The target is a bacterial sensory transduction regulator from Actinomycetes, and the sequence used here may be only one domain of it. The binder is a helical minibinder of 93 residues. Every structure and every binding effect described below comes from a model's prediction, and none of it should be taken as an experimental result.

Target sequence: MSTTDTPPVTLDRVTEAVQAVGFIPFVSATGQVAAILPNRTVRIAVPEGHPVQGVADYPRFFDPSHADEIASALRRLNASTYLPKVTSAITDTGSIALHLQHTFNWVVGATDAQVNAEVSQFIMASISMMNQLDIMFPDQWTKEAANA

Starting binder sequence: SEEFFERELEMFFHQVKIAFDLLKDIEDEEERREKMEKAMRIILEFFLDRMKQKGLLTDENIRRLYEELKDFFDDEGDERRLDIFMDIFYEFR

A model of the two together, with the target as the first chain:
């Protein structure tokens, strides 16, 4: 239940928060705002009638022969990380893709200070997690390295 | 090294694809073009700066980047965006 003190979190307010925390926002026609950083794209989706979701797609794709090792490492990473959570999925080409996700708890609305702080936290934590994924998984596990 | 350049190039095109998919459905053609150009410029400038810092902006790597960009935009049916990247190359030098 949103109030005047904690108004609903809209796409425009998230967009302003991305800008306020120091990033250039890119707004889609489909209710998403993205921040574009070196080798990282972090998005926040504001779907109508649903909780606001932070998402990021990790840019490396892995050979499925490493699926068990990747799953175990993601489980450990998720257990030690407050946000975001990382999951894996098999792509249409049979590789393993990693996705970062966080659901913002703004059902009752939020102040601008809360939106700014939580957007900043999500973006920075997602970058940190993806940097850690770069370290945890060797390039030899990627789909292209496996084909060489 | 060459392996580093190839990995960064793959990540570059992954990011280009994400930005393209994010912005392609904007209905207003002028708005879509403006936002696409801005996003693509930022992505390319990040990549070129990173390659320059590593000493990897060789003539061969630049030629390869151009050929890959040409192939990408030929596949998307939007050859005009190649002109944006060429302008950025000249400005970055």
């Amino acid at each position: 239940m949103s109030t005047t003190d904690t108004p609903p979190v809209t796409l425009d307010r998230v967009t302003e928060a991305v800008q306020a925390v120091g990033f250039i926002p890119f707004v889609s026609a489909t209710g998403q705002v993205a921040a574009i950083l070196p080798n990282r794209t972090v998005r926040i989706a504001v779907p109508e009638g649903h909780p606001v979701q932070g998402v990021a797609d990790y840019p490396r794709f892995f050979d499925p022969s490493h699926a068990d090792e990747i799953a175990s490492a993601l489980r450990r990473l998720n257990a030690s990380t407050y946000l975001p959570k990382v999951t894996s999925a098999i792509t249409d080409t049979g590789s393993i893709a990693l996705h970062l996700q966080h659901t913002f708890n703004w059902v009752v609305g939020a102040t601008d200070a809360q939106v700014n702080a939580e957007v900043s936290q999500f973006i920075m934590a997602s970058i940190s997690m993806m940097n850690q994924l770069d370290i945890m998984f060797p390039d030899q596990w990627t789909k292209e390295a496996a084909n060489a | 090294s060459e392996e580093f350049f190839e990995r960064e190039l793959e990540m570059f095109f992954h990011q280009v694809k994400i930005a393209f998919d994010l912005l392609k459905d904007i209905e207003d053609e002028e708005e879509r073009r403006e936002k696409m150009e801005k996003a693509m410029r930022i992505i390319l400038e990040f990549f070129l700066d990173r390659m320059k810092q590593k000493g990897l902006l060789t003539d061969e790597n630049i030629r390869r980047l151009y050929e890959e960009l040409k192939d990408f935009f030929d596949d998307e049916g939007d050859e005009r965006r190649l002109d944006i990247f060429m302008d950025i190359f000249y400005e970055f030098r």

In the predicted complex, the starting design lays two helices across the target. Helix 1 runs over a loop and strand edge: the binder's Glu8 hydrogen-bonds to the target's Asn39, Met11 lies on Asn39 and Pro59, His14 rests on Pro59 and Phe61, and Gln15 bonds to the backbone of Leu37 and Arg40 and to Thr41. Further along, Ile18 touches Thr41 and Leu22 covers Phe26 and Ser28. Helix 2 adds a greasy patch, with Lys38, Ala39 and Ile42 around the target's Phe26, Ile43 on Ile36, and Phe46 over Ile36, Leu37 and Pro38. Glu10 sits near the target's Glu144, a pairing of like charges. Each variant below is made from the running best at that point, which at first is this design.

The first variant puts leucine in place of Ile43, on helix 2. It is less likely to bind, by the model, and the starting design remains the running best. Both side chains rest on the target's Ile36, so the contact list shows no loss. The two are equally greasy and differ in where they branch, so a poorer fit in the same spot is a plausible reason, though the contacts cannot confirm it.

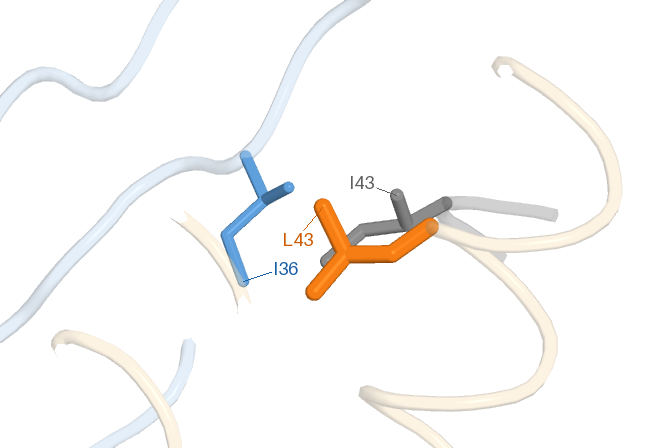
Leucine in place of the binder's Ile43, with the old side chain in gray, the new one in orange and the target's Ile36 in blue. Only one of the repeated predictions is pictured each time, with dashes for its possible hydrogen bonds; the discussion ignores those that don't recur across predictions.

The next mutation is asparagine in place of Leu22, on helix 1. It scores far below the running best, which is kept. Leu22 covers the target's Phe26 and Ser28; with asparagine the model no longer settles on a reliable placement of the binder, so new contacts can't be read. A likely cause is that a polar side chain is a poor partner for the greasy face of Phe26.

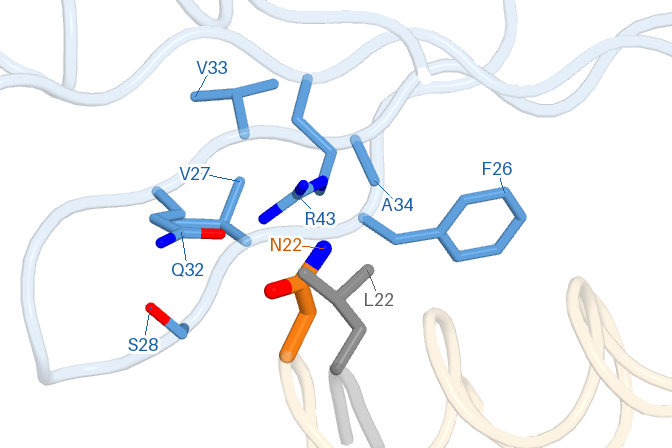
Asparagine in place of the binder's Leu22, shown with the target's Phe26, Val27, Ser28, Gln32, Val33, Ala34 and Arg43.

Lysine in place of Ala39, on helix 2, is also expected to reduce affinity greatly, and the running best is unchanged. Alanine is small and sits directly against the target's Phe26. With lysine there, the predicted placement again becomes unreliable. Probably the long, charged chain is too bulky for a site that alanine fills closely.

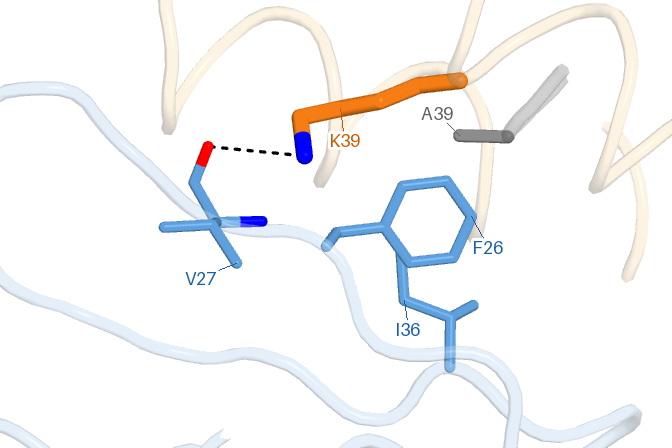
Lysine in place of the binder's Ala39, near the target's Phe26, Val27 and Ile36.

Threonine in place of Ile26, in the loop after helix 1, scores below the running best, so it is not carried forward. Ile26 only grazes the target's Val27 and Ala29, and threonine keeps just the faint touch on Val27. Elsewhere Leu22 gains Ala34 and Ile42 gains Ile36, while Phe46 loses Leu37. Less greasy surface at the loop may contribute, but the contacts are too slight to settle it.

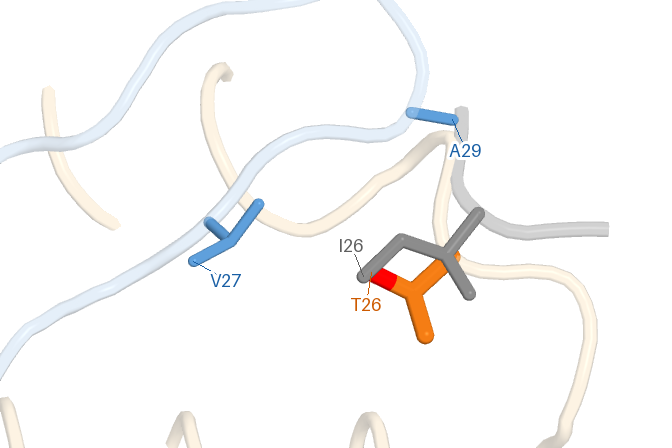
Threonine in place of the binder's Ile26, with the target's Val27 and Ala29.

Arginine in place of Lys38, at the start of helix 2's contact surface, makes almost no difference to predicted binding, and the running best stays. Lysine lies along the target's Phe26; arginine does the same and reaches Ile24 as well. The positive charge is preserved, which may be why the swap is tolerated, and the extra contact brings no visible gain.

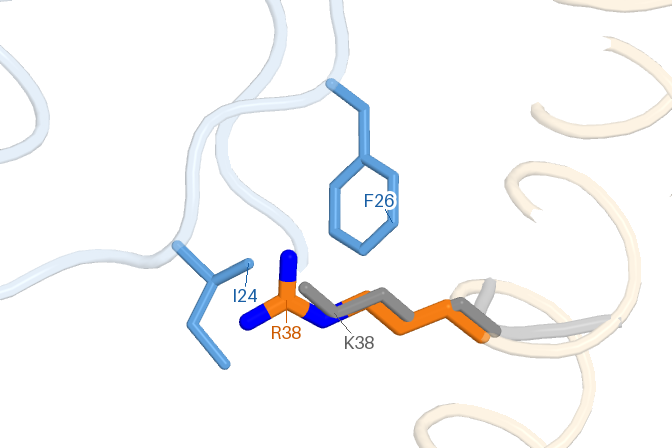
Arginine in place of the binder's Lys38, against the target's Ile24 and Phe26.

Position 22 comes up again, this time with threonine in place of Leu22. The variant is less likely to bind, by the model, and is set aside. Threonine still touches both Phe26 and Ser28 of the target, and the predicted placement holds, unlike with asparagine. It is smaller and more polar than leucine, so it probably covers less of the greasy surface even though the same residues are in reach.

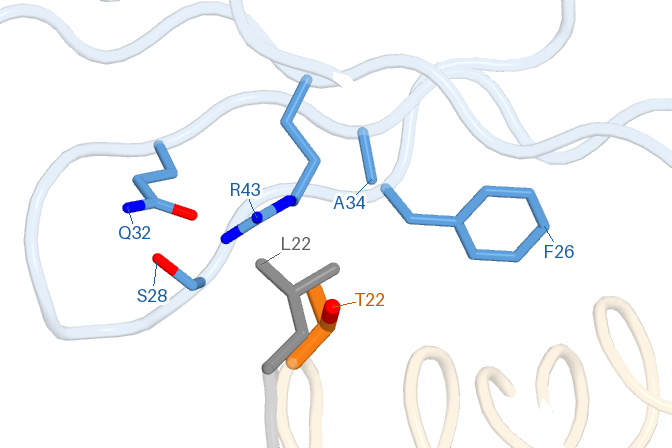
Threonine in place of the binder's Leu22, with the target's Phe26, Ser28, Gln32, Ala34 and Arg43.

Leucine in place of Glu8, on helix 1, scores level with the running best, which is retained. The hydrogen bond from Glu8 to the target's Asn39 disappears, and leucine finds no lasting contact of its own. Meanwhile Gln15 gains a bond to the backbone of Asn39 and Ile42 gains Leu37, as Phe46 gives up Leu37. These shifts may offset the lost bond, which suggests that Glu8 is not essential here.

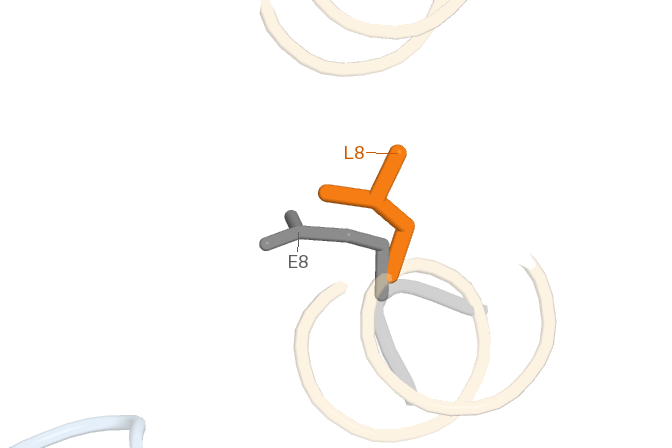
Leucine in place of the binder's Glu8, with the old binder laid onto the new pose and no target residue close enough to be drawn.

A third change at position 22 places proline in place of Leu22. The computed result is much worse than the running best, and the design is not updated. As with asparagine, the model gives no dependable placement, so the contacts with Phe26 and Ser28 cannot be assumed to survive. Proline is known to disrupt helices, and this site lies within helix 1, so damage to the binder's own shape is a likely cause.

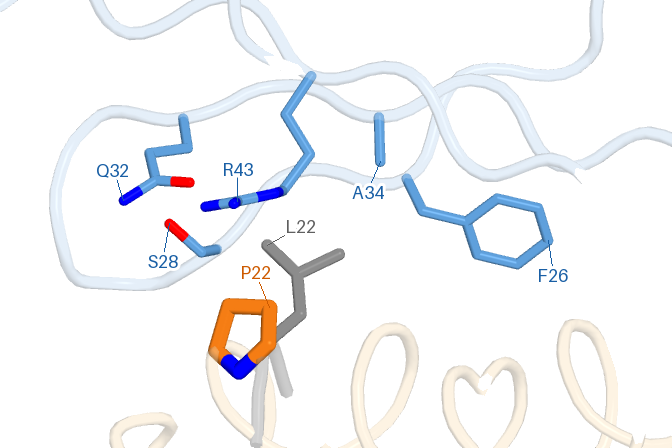
Proline in place of the binder's Leu22, laid onto the earlier design's pose, with the target's Phe26, Ser28, Gln32, Ala34 and Arg43.

Phenylalanine in place of Lys38 is expected to reduce affinity sharply, and the running best again stands. This happens although the new ring touches both Ile24 and Phe26 of the target, the same pair arginine reaches, and Ile42 gains Ile24 too. The contacts alone do not explain the drop. Since arginine is tolerated here, the loss of positive charge at a partly exposed site is one possible reason.

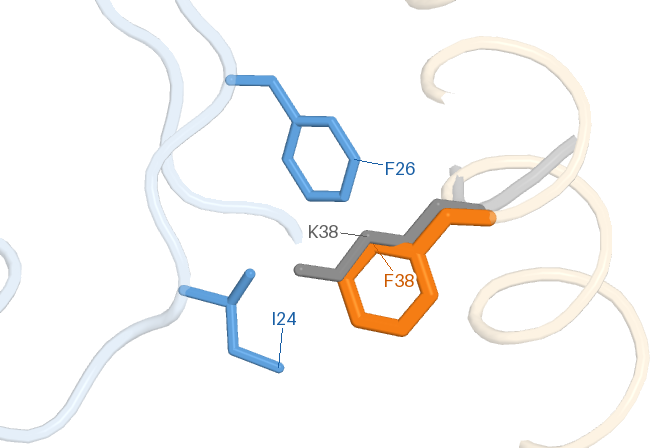
Phenylalanine in place of the binder's Lys38, beside the target's Ile24 and Phe26.

Tryptophan in place of Phe46, on helix 2, leaves the predicted binding about where it was, so the running best is kept. Phe46 lies over Ile36, Leu37 and Pro38 of the target; tryptophan shifts toward Pro38 and Asn39. Ile42 picks up Ile36, and Gln15 adds a bond to the backbone of Asn39. A broad aromatic ring seems to be accepted here, with gains and losses roughly in balance.

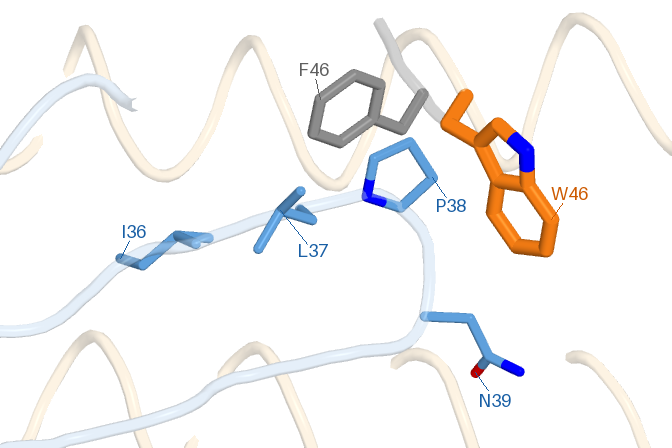
Tryptophan in place of the binder's Phe46, near the target's Ile36, Leu37, Pro38 and Asn39.

Glutamate in place of Met11, on helix 1, scores above the running best and replaces it. Methionine rests on the target's Asn39 and Pro59; glutamate keeps Pro59 and moves onto Arg60. Around it, His14 gains a hydrogen bond to the backbone of Pro59, Gln15 gains one to the backbone of Asn39, and Glu10 turns from Glu144 to Phe61. A negative side chain near positively charged Arg60 is a sensible match and may be part of the gain.

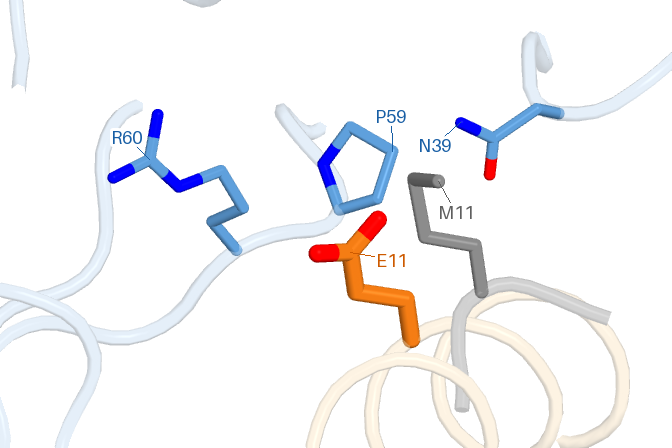
Glutamate in place of the binder's Met11, with the target's Asn39, Pro59 and Arg60.

Built on that new design, valine in place of Ile42, on helix 2, is less likely to bind, by the model. The version with Glu11 and Ile42 is kept. Ile42 touches the target's Phe26 and Leu37, while the shorter valine touches only Ile36. On helix 1, Glu11 loses Arg60 and His14 loses its bond to the backbone of Pro59. The smaller side chain probably fills the greasy patch less well.

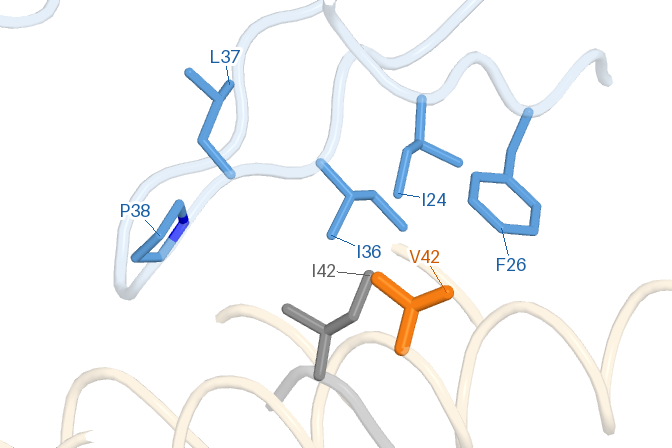
Valine in place of the binder's Ile42, among the target's Ile24, Phe26, Ile36, Leu37 and Pro38.

Tyrosine in place of Phe46 is expected to enhance affinity over the running best, and it is carried forward with Glu11. Both rings rest on the target's Pro38 and Asn39, so the listed contacts at this position do not change. Tyrosine keeps the aromatic ring and adds a polar hydroxyl, which may suit the mixed surface of a proline beside an asparagine, but no new hydrogen bond is seen to prove it.

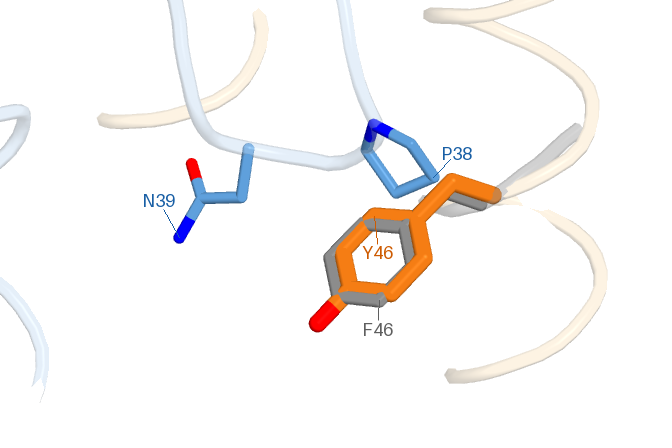
Tyrosine in place of the binder's Phe46, over the target's Pro38 and Asn39.

Valine in place of His14, on helix 1, scores below the running best and is dropped. The side chain still rests on the target's Pro59 and Phe61, but the hydrogen bond from His14 to the backbone of Pro59 is gone, since valine cannot make one. That loss is the simplest explanation. Leu22 also lets go of Gln32, while Ile42 gains Ile36.

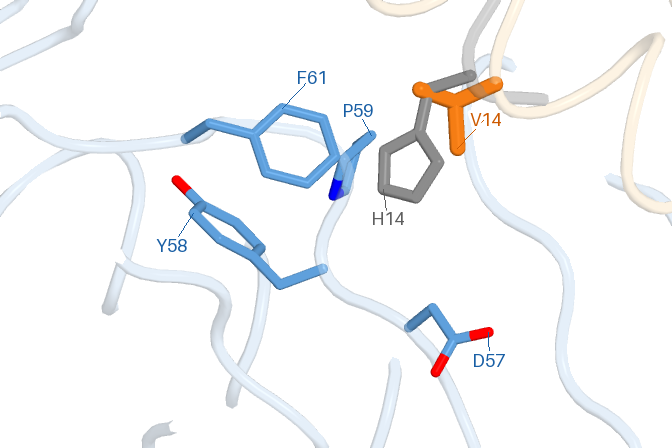
Valine in place of the binder's His14, with the target's Asp57, Tyr58, Pro59 and Phe61.

Arginine in place of Glu3, near the start of helix 1, has no clear effect on modelled binding, and the running best does not change. Glu3 has no lasting contact with the target; arginine reaches Ala148, close to the target's C-terminal end. A small alanine offers a charged side chain little to hold, which fits the flat result.

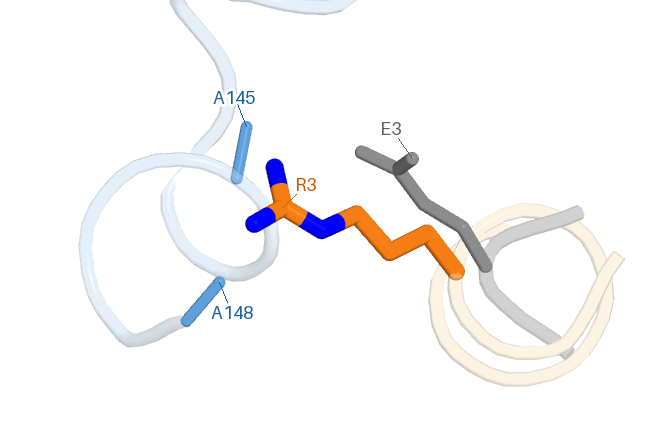
Arginine in place of the binder's Glu3, near the target's Ala145 and Ala148.

Arginine in place of Phe12, on helix 1, scores far below the running best, which remains in place. Phe12 does not touch the target, whereas arginine both rests on Asn39 and hydrogen-bonds to it. Yet Glu11 loses its own bond to Asn39, His14 its bond to the backbone of Pro59, and Glu10 its contact with Phe61. Phe12 may help hold the binder's helices together, a role a charged side chain would fill badly.

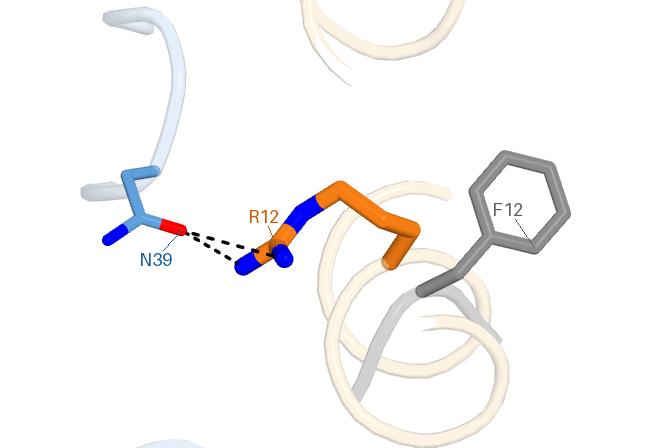
Arginine in place of the binder's Phe12, with the target's Asn39.

The best design overall is therefore the one that carries glutamate at position 11 and tyrosine at position 46. By the model, it is more likely to bind than the starting design.

Final binder sequence: SEEFFERELEEFFHQVKIAFDLLKDIEDEEERREKMEKAMRIILEYFLDRMKQKGLLTDENIRRLYEELKDFFDDEGDERRLDIFMDIFYEFR

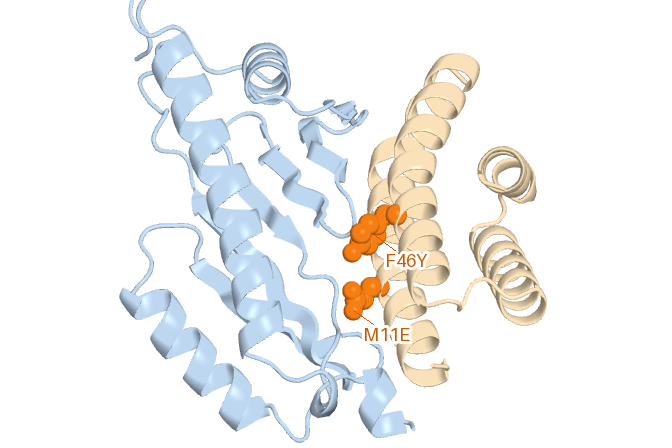
The whole final complex, with the target in pale blue, the binder in pale orange and the side chains that differ from the start as orange spheres.

What the predictions favor is a binder with two distinct surfaces. On helix 2 and the end of helix 1, the target's Phe26, Ile36 and Leu37 ask for close, greasy packing. Position 22 wants leucine: threonine weakens the prediction, and asparagine and proline do much worse. Isoleucine is the better choice at 42 and 43 over the single alternative tried at each, and position 39 should stay small, since lysine there is predicted to be very costly. Position 38, at the rim, takes lysine or arginine but not phenylalanine, so more greasy surface is not always better.

Along the target's Asn39, Pro59 and Arg60, polar groups earn their place. Glutamate at 11 and histidine at 14 are favored over methionine and valine, and Gln15, never varied here, bonds to the target's backbone in the final model. Position 46 wants an aromatic ring over Pro38 and Asn39. Tyrosine improves on phenylalanine, while tryptophan merely matches it, though that comparison was made before Glu11 was in place.

Positions 3 and 8 look free to change, at least to the one residue tried at each. Phe12 deserves protection even though it never touches the target: a new contact gained there does not make up for whatever is lost. The general caution is to avoid polar or oversized side chains against Phe26, helix breakers within helix 1, and any judgment based on contacts alone, because several variants keep or gain contacts and still score worse.